# Binding a DUF302 protein with a helical minibinder

How do you hold on to a surface that offers an exposed aromatic ring in one place, charged side chains in another, and little more than backbone in a third? The ring calls for nonpolar cover, while any polar group that gets buried needs a partner to replace the water it loses.

That is the problem posed by our target, a DUF302 domain-containing protein from Catenuloplanes. All structures and binding effects here, however plausible, are computed rather than measured.

Here is the target, possibly one domain of the full protein: MSATARHLAFALQALGETTNDVAEFLTAGGWTGLRSDGRACPIAIYLSSVVPNISDVYVTPYELVVVTADGEEIDTVLPVGPSDFVSAFDDGAYDDLAAVITDEFGEVTDDLER

And here is our starting binder, 77 residues long: DRRRYYEELFEENREEIRYYAEYLKPYPFYVFRTLFWYLLRRGNYDELEELIRIVESGNPEALEAFLERIIEKAEAQ

A model of the two together, with the target as the first chain:
Amino acid sequence: MSATARHLAFALQALGETTNDVAEFLTAGGWTGLRSDGRACPIAIYLSSVVPNISDVYVTPYELVVVTADGEEIDTVLPVGPSDFVSAFDDGAYDDLAAVITDEFGEVTDDLER
Amino acid sequence: DRRRYYEELFEENREEIRYYAEYLKPYPFYVFRTLFWYLLRRGNYDELEELIRIVESGNPEALEAFLERIIEKAEAQ
């Protein structure tokens, strides 16, 4: 198992075992994201921020795909807690983790415009 | 309430965390969000204090060894 894969597995474990634990973790860290967007999910933002040498991340309720800067592809199963979080978040839960910097057309805006 | 104490400590030191990120590359959020919160949630306060001392020392080799030790423990569970 590569060092990146070990760090990735630990980062996923650190999220927690339940939907609420995962949401609490992400909230404490300030990792917000877009609903129904595997590259911009709060978990994708978190992993891109904390695991070194990641060039691409894609997150679904059942699968995590990571491409490293070296071109290694890591494809793994998302643990139950993070998986349940992604499903709930994409269904509209946890508004405080939804990035408020996009308008209804998905364009990024500055937080200062609120 | 030891959990709340460490949570407030983290929030009070957000700008110092950013400062230490330049010393601790590539681990800034790994240290201050993932590792800190992981230990806090489990109540591992002795390891939290060790982490704080390592960060304050500015020693990246000690931090890397500490992180590796924590990962090894997590893998054994």

Helices 2 and 4 of the binder make most of the initial contact. Its Leu35, Tyr38, Ile70, Ile71 and Ala74 gather around target Phe10. Binder Arg41 reaches target Asp21 and Glu24, and binder Glu68 and Glu75 pair with target Arg6. Each trial makes swaps in the best binder so far, which we will call the parent.

## The faces of helices 2 and 4

Trial 1 puts phenylalanine in place of Tyr30, arginine in place of Tyr38 and glutamine in place of Glu72. Tyr38 rests against target Phe10 and Ala14, while Tyr30 and Glu72 just graze target Val50 and Arg6, respectively. Predicted affinity falls sharply, and no reliable bound arrangement emerges. A charge at a nonpolar patch is a reasonable suspect, but we cannot separate the swaps.

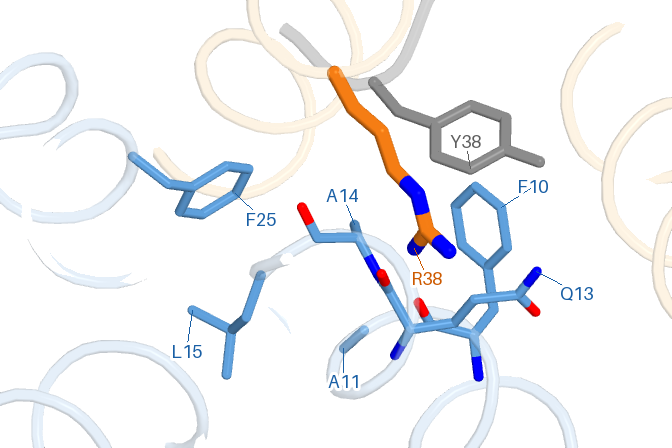
Arginine in place of Tyr38, overlaid on the parent's pose near target Phe10 and Ala14, with the old side chain gray, the new one orange and target residues blue. In every panel, a dashed line is a polar contact in that particular model; the text counts only contacts that most of the models share.

Trial 2 puts tyrosine in place of Glu72 and tryptophan in place of Glu75, which forms a salt bridge with target Arg6. The predicted effect is strongly negative. Again the binder cannot be placed with confidence, so we can only infer that bulky rings are poor substitutes for acids beside that arginine.

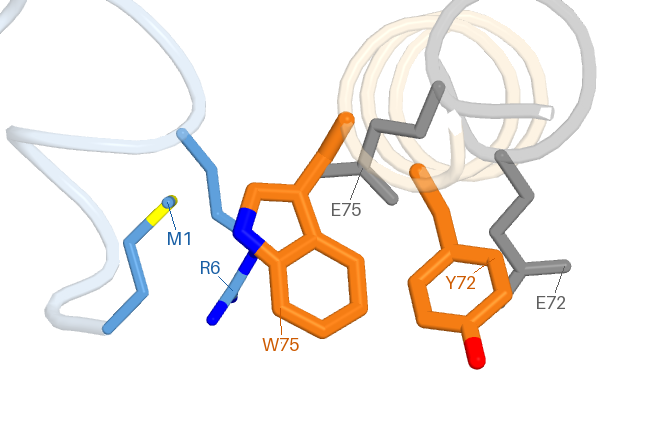
Tyrosine in place of Glu72 and tryptophan in place of Glu75, with target Met1 and Arg6.

## The edges near target Val50 and Gly29

In trial 3 we have arginine in place of Tyr27, a residue that only brushes target His7. Predicted affinity rises sharply, and this becomes the parent. Arg27 hydrogen-bonds to the backbone of target Val50 and lies against target Pro52, while binder Leu67 picks up target Phe10. Arginine's length and hydrogen-bond donors probably let it reach backbone that tyrosine leaves unused.

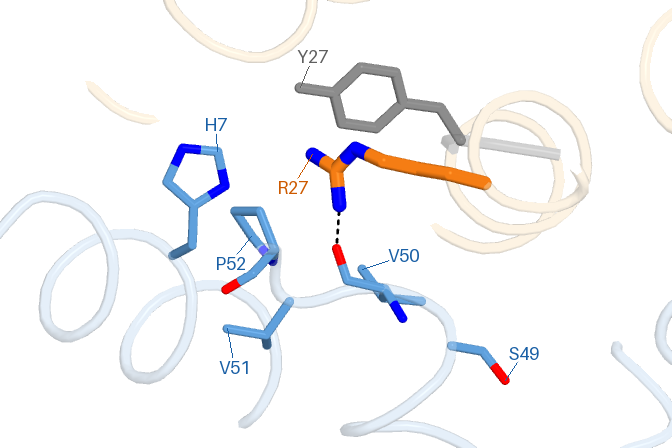
Arginine in place of Tyr27, with the old binder overlaid on the new pose, near target His7, Val50 and Pro52.

Trial 4 combines glutamate in place of Tyr20, which has no lasting target contact, with lysine in place of Arg33, which sits against target Gly29 and hydrogen-bonds to its backbone. Predicted binding is improved, and both swaps carry forward. Yet Lys33 does what the arginine did, and Glu20 stays off the target. The contacts leave this gain unexplained.

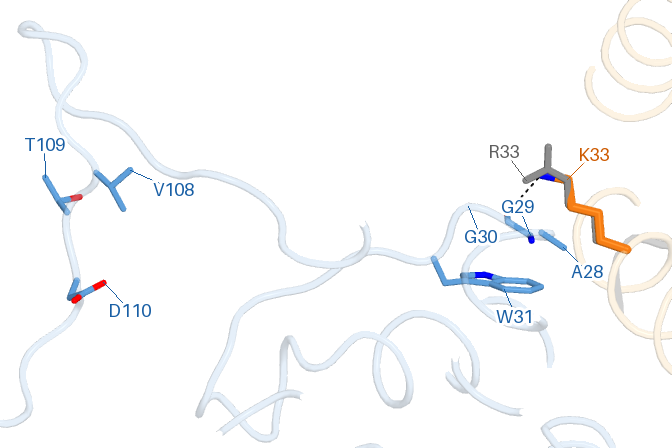
Lysine in place of Arg33, beside target Ala28, Gly29 and Trp31.

Trial 5 puts histidine in place of Arg27, our link to target Val50 and Pro52. The swap is predicted to destabilize the complex, so arginine stays. His27 merely skims target Ser49, although binder Lys33 gains contact with target Trp31. Like tyrosine, histidine seems unable to bring a donor to the Val50 backbone.

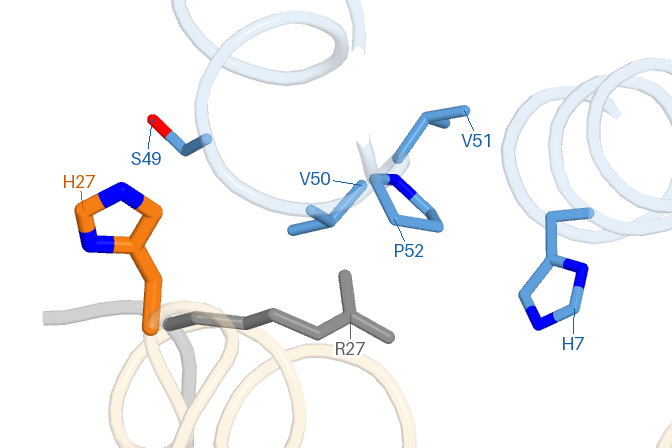
Histidine in place of Arg27, near target Ser49, Val50 and Pro52.

## From helix 3 to the patch around target Asp21

Trial 6 has alanine in place of Val55, on helix 3, where there is no regular contact with the target. Predicted binding is essentially unchanged, and we keep the parent. Alanine does not engage the target either, which is presumably why the trim matters so little.

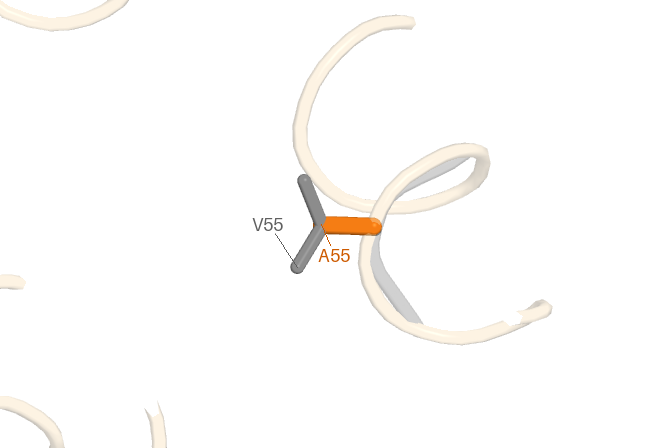
Alanine in place of Val55, with no target residue near enough to draw.

Trial 7 puts valine in place of Tyr30 and alanine in place of Arg41. Tyr30 now leans on target Trp31 and Ser49. Arg41 hydrogen-bonds to the backbone of target Leu15 and Asp21 and forms a salt bridge with target Glu24. Predicted affinity falls. Val30 finds target Ser49 and Val50, but Ala41 reaches nothing. Losing the arginine's polar network is a likely cost, though valine may share the blame.

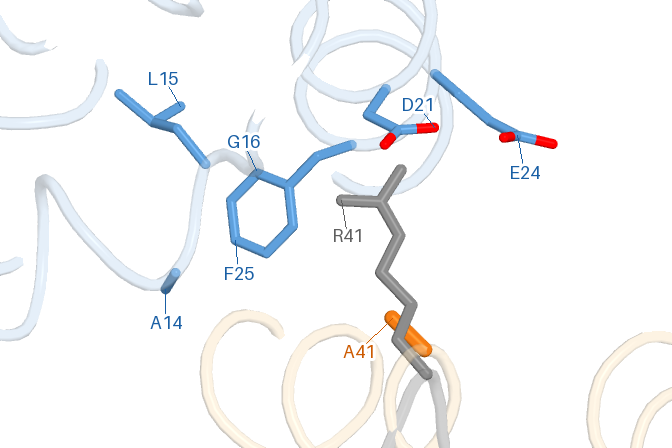
Alanine in place of Arg41, facing target Leu15, Asp21 and Glu24.

## Around the rings of target Trp31 and Phe10

Trial 8 brings glutamate in place of Arg18, asparagine in place of Tyr30 and phenylalanine in place of Leu67. Arg18 has no settled partner on the target, Tyr30 contacts target Trp31 and Ser49, and Leu67 contacts target Phe10. The predicted effect is positive, giving us a new parent.

Asn30 hydrogen-bonds to target Trp31, Phe67 spans target His7, Phe10 and Val50, and Glu18 lightly touches target Gly29 and Gly30. The small amide and the broader ring could both help, but neither is tested alone.

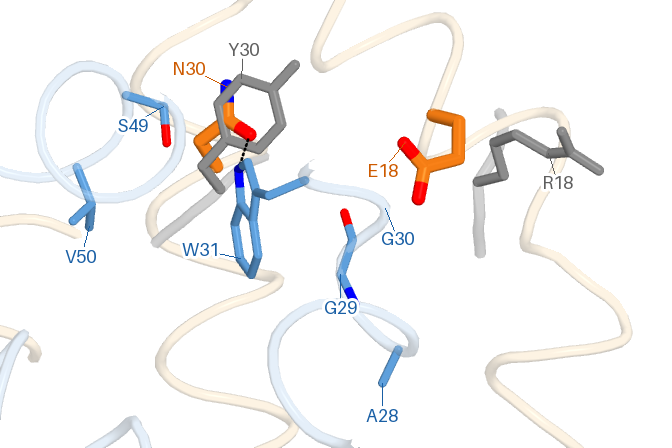
Asparagine in place of Tyr30 and glutamate in place of Arg18, near target Gly29, Gly30, Trp31 and Ser49.

Trial 9 puts valine in place of Arg14, now hydrogen-bonded to the backbone of target Ala28, and leucine in place of Phe67, the ring across target His7, Phe10 and Val50. Predicted binding is reduced. Val14 leaves the target, and Leu67 keeps only target Phe10. Either loss could account for the drop.

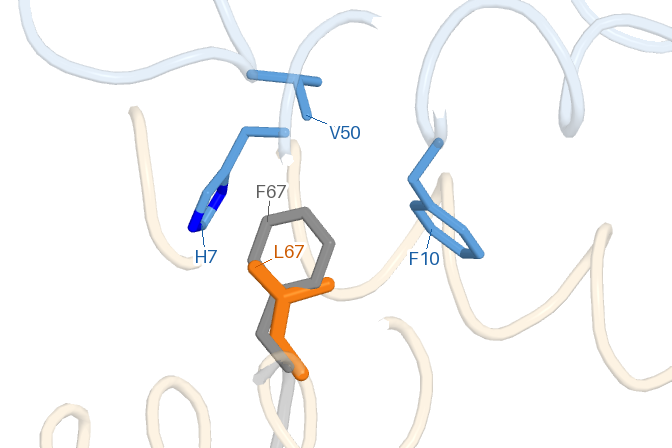
Leucine in place of Phe67, with target His7, Phe10 and Val50.

Trial 10 has valine in place of that same Phe67, plus arginine in place of Glu18, which skirts target Gly29 and Gly30. Predicted affinity falls steeply. Val67 scarcely reaches target His7, and Arg18 makes no stable contact. Notice the trend: from phenylalanine to leucine to valine, coverage shrinks and the predictions worsen. That suggests size matters here, although other swaps accompany every comparison.

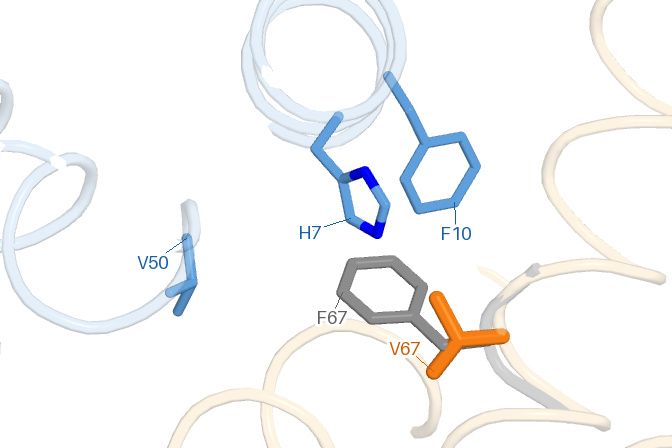
Valine in place of Phe67, with target His7, Phe10 and Val50.

## Along the target helix from Asp21 to Gly29

Trial 11 puts proline in place of Val31, isoleucine in place of Arg41 and alanine in place of Glu75. Val31 grazes target Val50, Arg41 bonds to the backbone of target Leu15 and Asp21, and Glu75 pairs with target Arg6. Together they are predicted to destabilize the complex severely.

Ile41 settles against target Phe25, but the old polar contacts vanish, and binder Arg14 and Arg27 lose their hold on the target backbone too. Proline, which lacks the backbone NH that a helix uses, may add distortion to these direct losses.

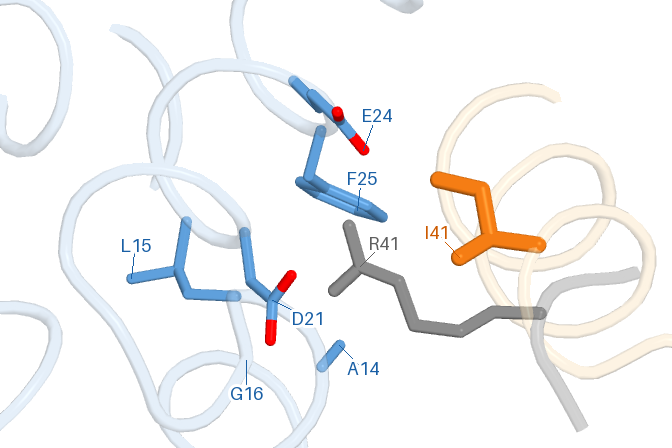
Isoleucine in place of Arg41, near target Leu15, Asp21 and Phe25.

Trial 12 has arginine in place of the binder's own Phe10, which brushes target Ala28, and methionine in place of Lys33, which bonds to the backbone of target Gly29 and touches target Trp31. The predicted effect is negative. The binder shifts, Arg10 finds no partner, and binder Arg14 lets go of target Ala28. Met33 lies against target Ala28 and Gly29, but its side chain cannot donate a hydrogen bond. The lost backbone bonds plausibly contribute.

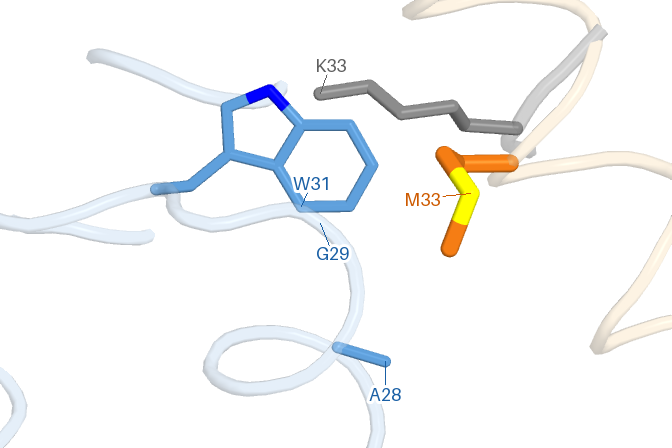
Methionine in place of Lys33, beside target Ala28, Gly29 and Trp31.

Trial 13 puts tyrosine in place of binder Phe10 and leucine in place of Arg42. The old residues make only glancing contact, with target Ala28 and Gln13 respectively. This pair is predicted to stabilize the complex, and it carries forward. Tyr10 skims target Ala28 and Gly29, Leu42 has no lasting contact, and binder Asn30 gains a hydrogen bond to target Ser49. The benefit may be indirect, since the swapped residues' own contacts explain little.

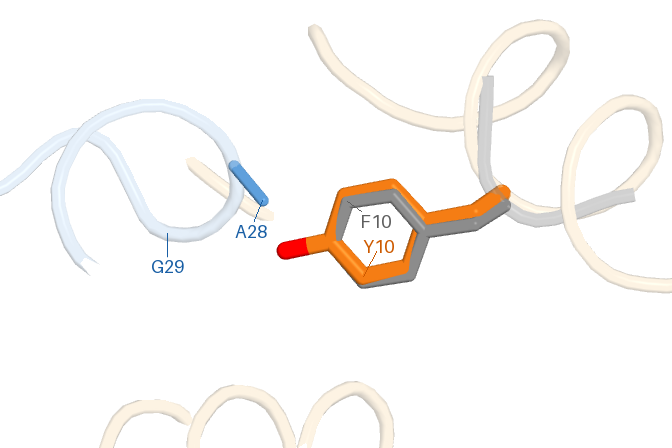
Tyrosine in place of binder Phe10, near target Ala28 and Gly29.

## The target's first helix and its surroundings

Trial 14 brings tryptophan in place of Ile71, which nestles against target Arg6, His7 and Phe10, and tyrosine in place of Glu75, a salt-bridge partner of that arginine. Predicted binding is greatly reduced. Trp71 contacts target Met1, Arg6 and Phe10, and even bonds to the Arg6 backbone. But Tyr75 only grazes target Met1, and binder Phe67 loses target Val50. The new contacts apparently cannot repay a lost salt bridge and disturbed packing.

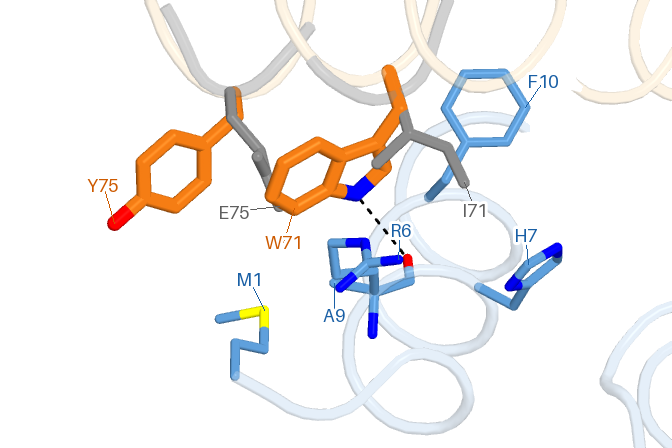
Tryptophan in place of Ile71 and tyrosine in place of Glu75, near target Met1, Arg6, His7 and Phe10.

Trial 15 puts tyrosine in place of Lys33, the donor to target Gly29, and phenylalanine in place of Tyr38, which covers target Phe10 and Ala14. Predicted affinity falls a long way. Phe38 keeps that cover and adds target Gln13. Tyr33 lies across target Ala28, Gly29 and Trp31 without the backbone bond, and binder Arg14 and Asn30 lose their hydrogen bonds to the target. Crowding at position 33 is a plausible cause, though the missing hydroxyl at 38 may also matter.

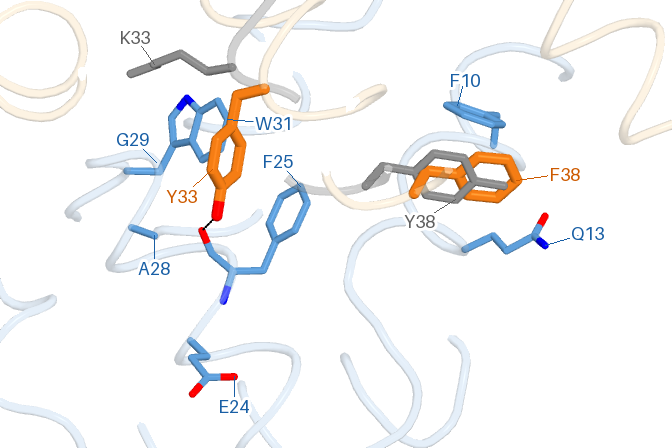
Tyrosine in place of Lys33 and phenylalanine in place of Tyr38, with target Phe10, Gln13, Gly29 and Trp31.

Trial 16 has threonine in place of Lys33, arginine in place of Tyr38 and glutamate in place of Arg41. In the parent these engage, in turn, target Gly29, the patch at target Phe10, and the backbone of target Ala14, Leu15 and Asp21. The predicted effect is heavily negative, with no dependable pose to inspect. Glutamate may be repelled by target Asp21 and Glu24, and Arg38 again brings charge to a nonpolar spot.

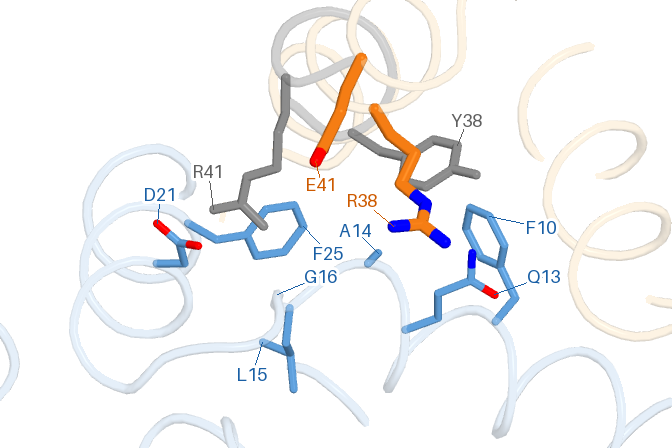
Arginine in place of Tyr38 and glutamate in place of Arg41, overlaid on the parent's pose near target Phe10, Ala14 and Asp21.

Trial 17 puts proline in place of Glu68 and asparagine in place of Glu75. Both acids pair with target Arg6, and Glu68 also hydrogen-bonds to target His7. Predicted binding is much reduced. Pro68 loses touch with the target, and Asn75 hardly reaches Arg6. The missing salt bridges probably matter, and proline may also disrupt helix 4.

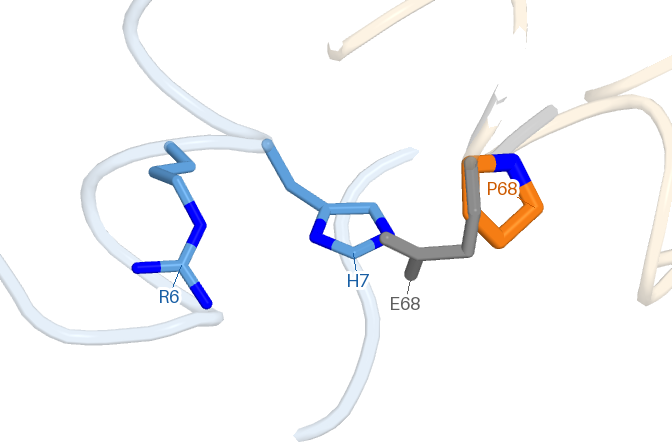
Proline in place of Glu68, beside target Arg6 and His7.

## The whole interface

The best design comes from trial 13, with a confidently modelled interface and predicted binding far better than at the start. It carries forward Tyr10, Glu18, Glu20, Arg27, Asn30, Lys33, Leu42 and Phe67.

Here is its sequence: DRRRYYEELYEENREEIEYEAEYLKPRPFNVFKTLFWYLLRLGNYDELEELIRIVESGNPEALEAFFERIIEKAEAQ

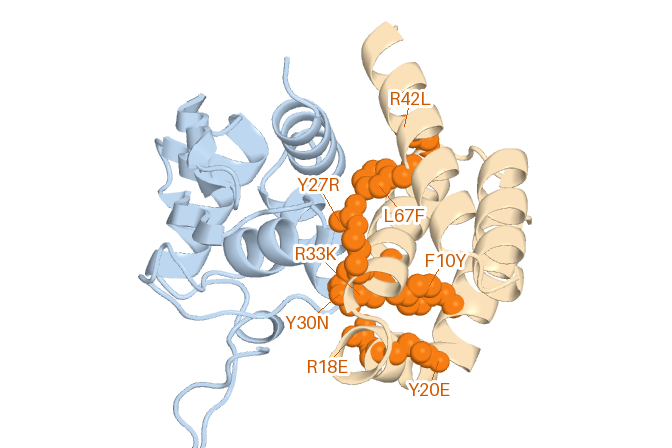
The final complex, with the target pale blue, the binder pale orange and side chains that differ from the start as orange spheres.

So what does this target want? The predictions favor nonpolar cover around target Phe10, supplied by binder Leu35, Tyr38, Phe67, Ile70, Ile71 and Ala74, apparently with a large ring at 67. Binder Thr34 and Trp37 extend the packing to target Tyr46, Val50 and Phe25.

Around that center, they favor long donors that reach the target's backbone. Arginine at binder position 27 has the clearest support, from single swaps. Arg14, Arg41 and lysine or arginine at 33 fit the same pattern, though their evidence comes from combined swaps. So does the case for a small amide at 30, facing target Trp31, and for glutamates at 68 and 75, facing target Arg6.

The predictions disfavor designs that strip out those donors or acids, put charge at 38, crowd 33 or 71 with rings, or introduce proline into the contacting helices. They favor a snug nonpolar center whose polar neighbors each have a suitable partner.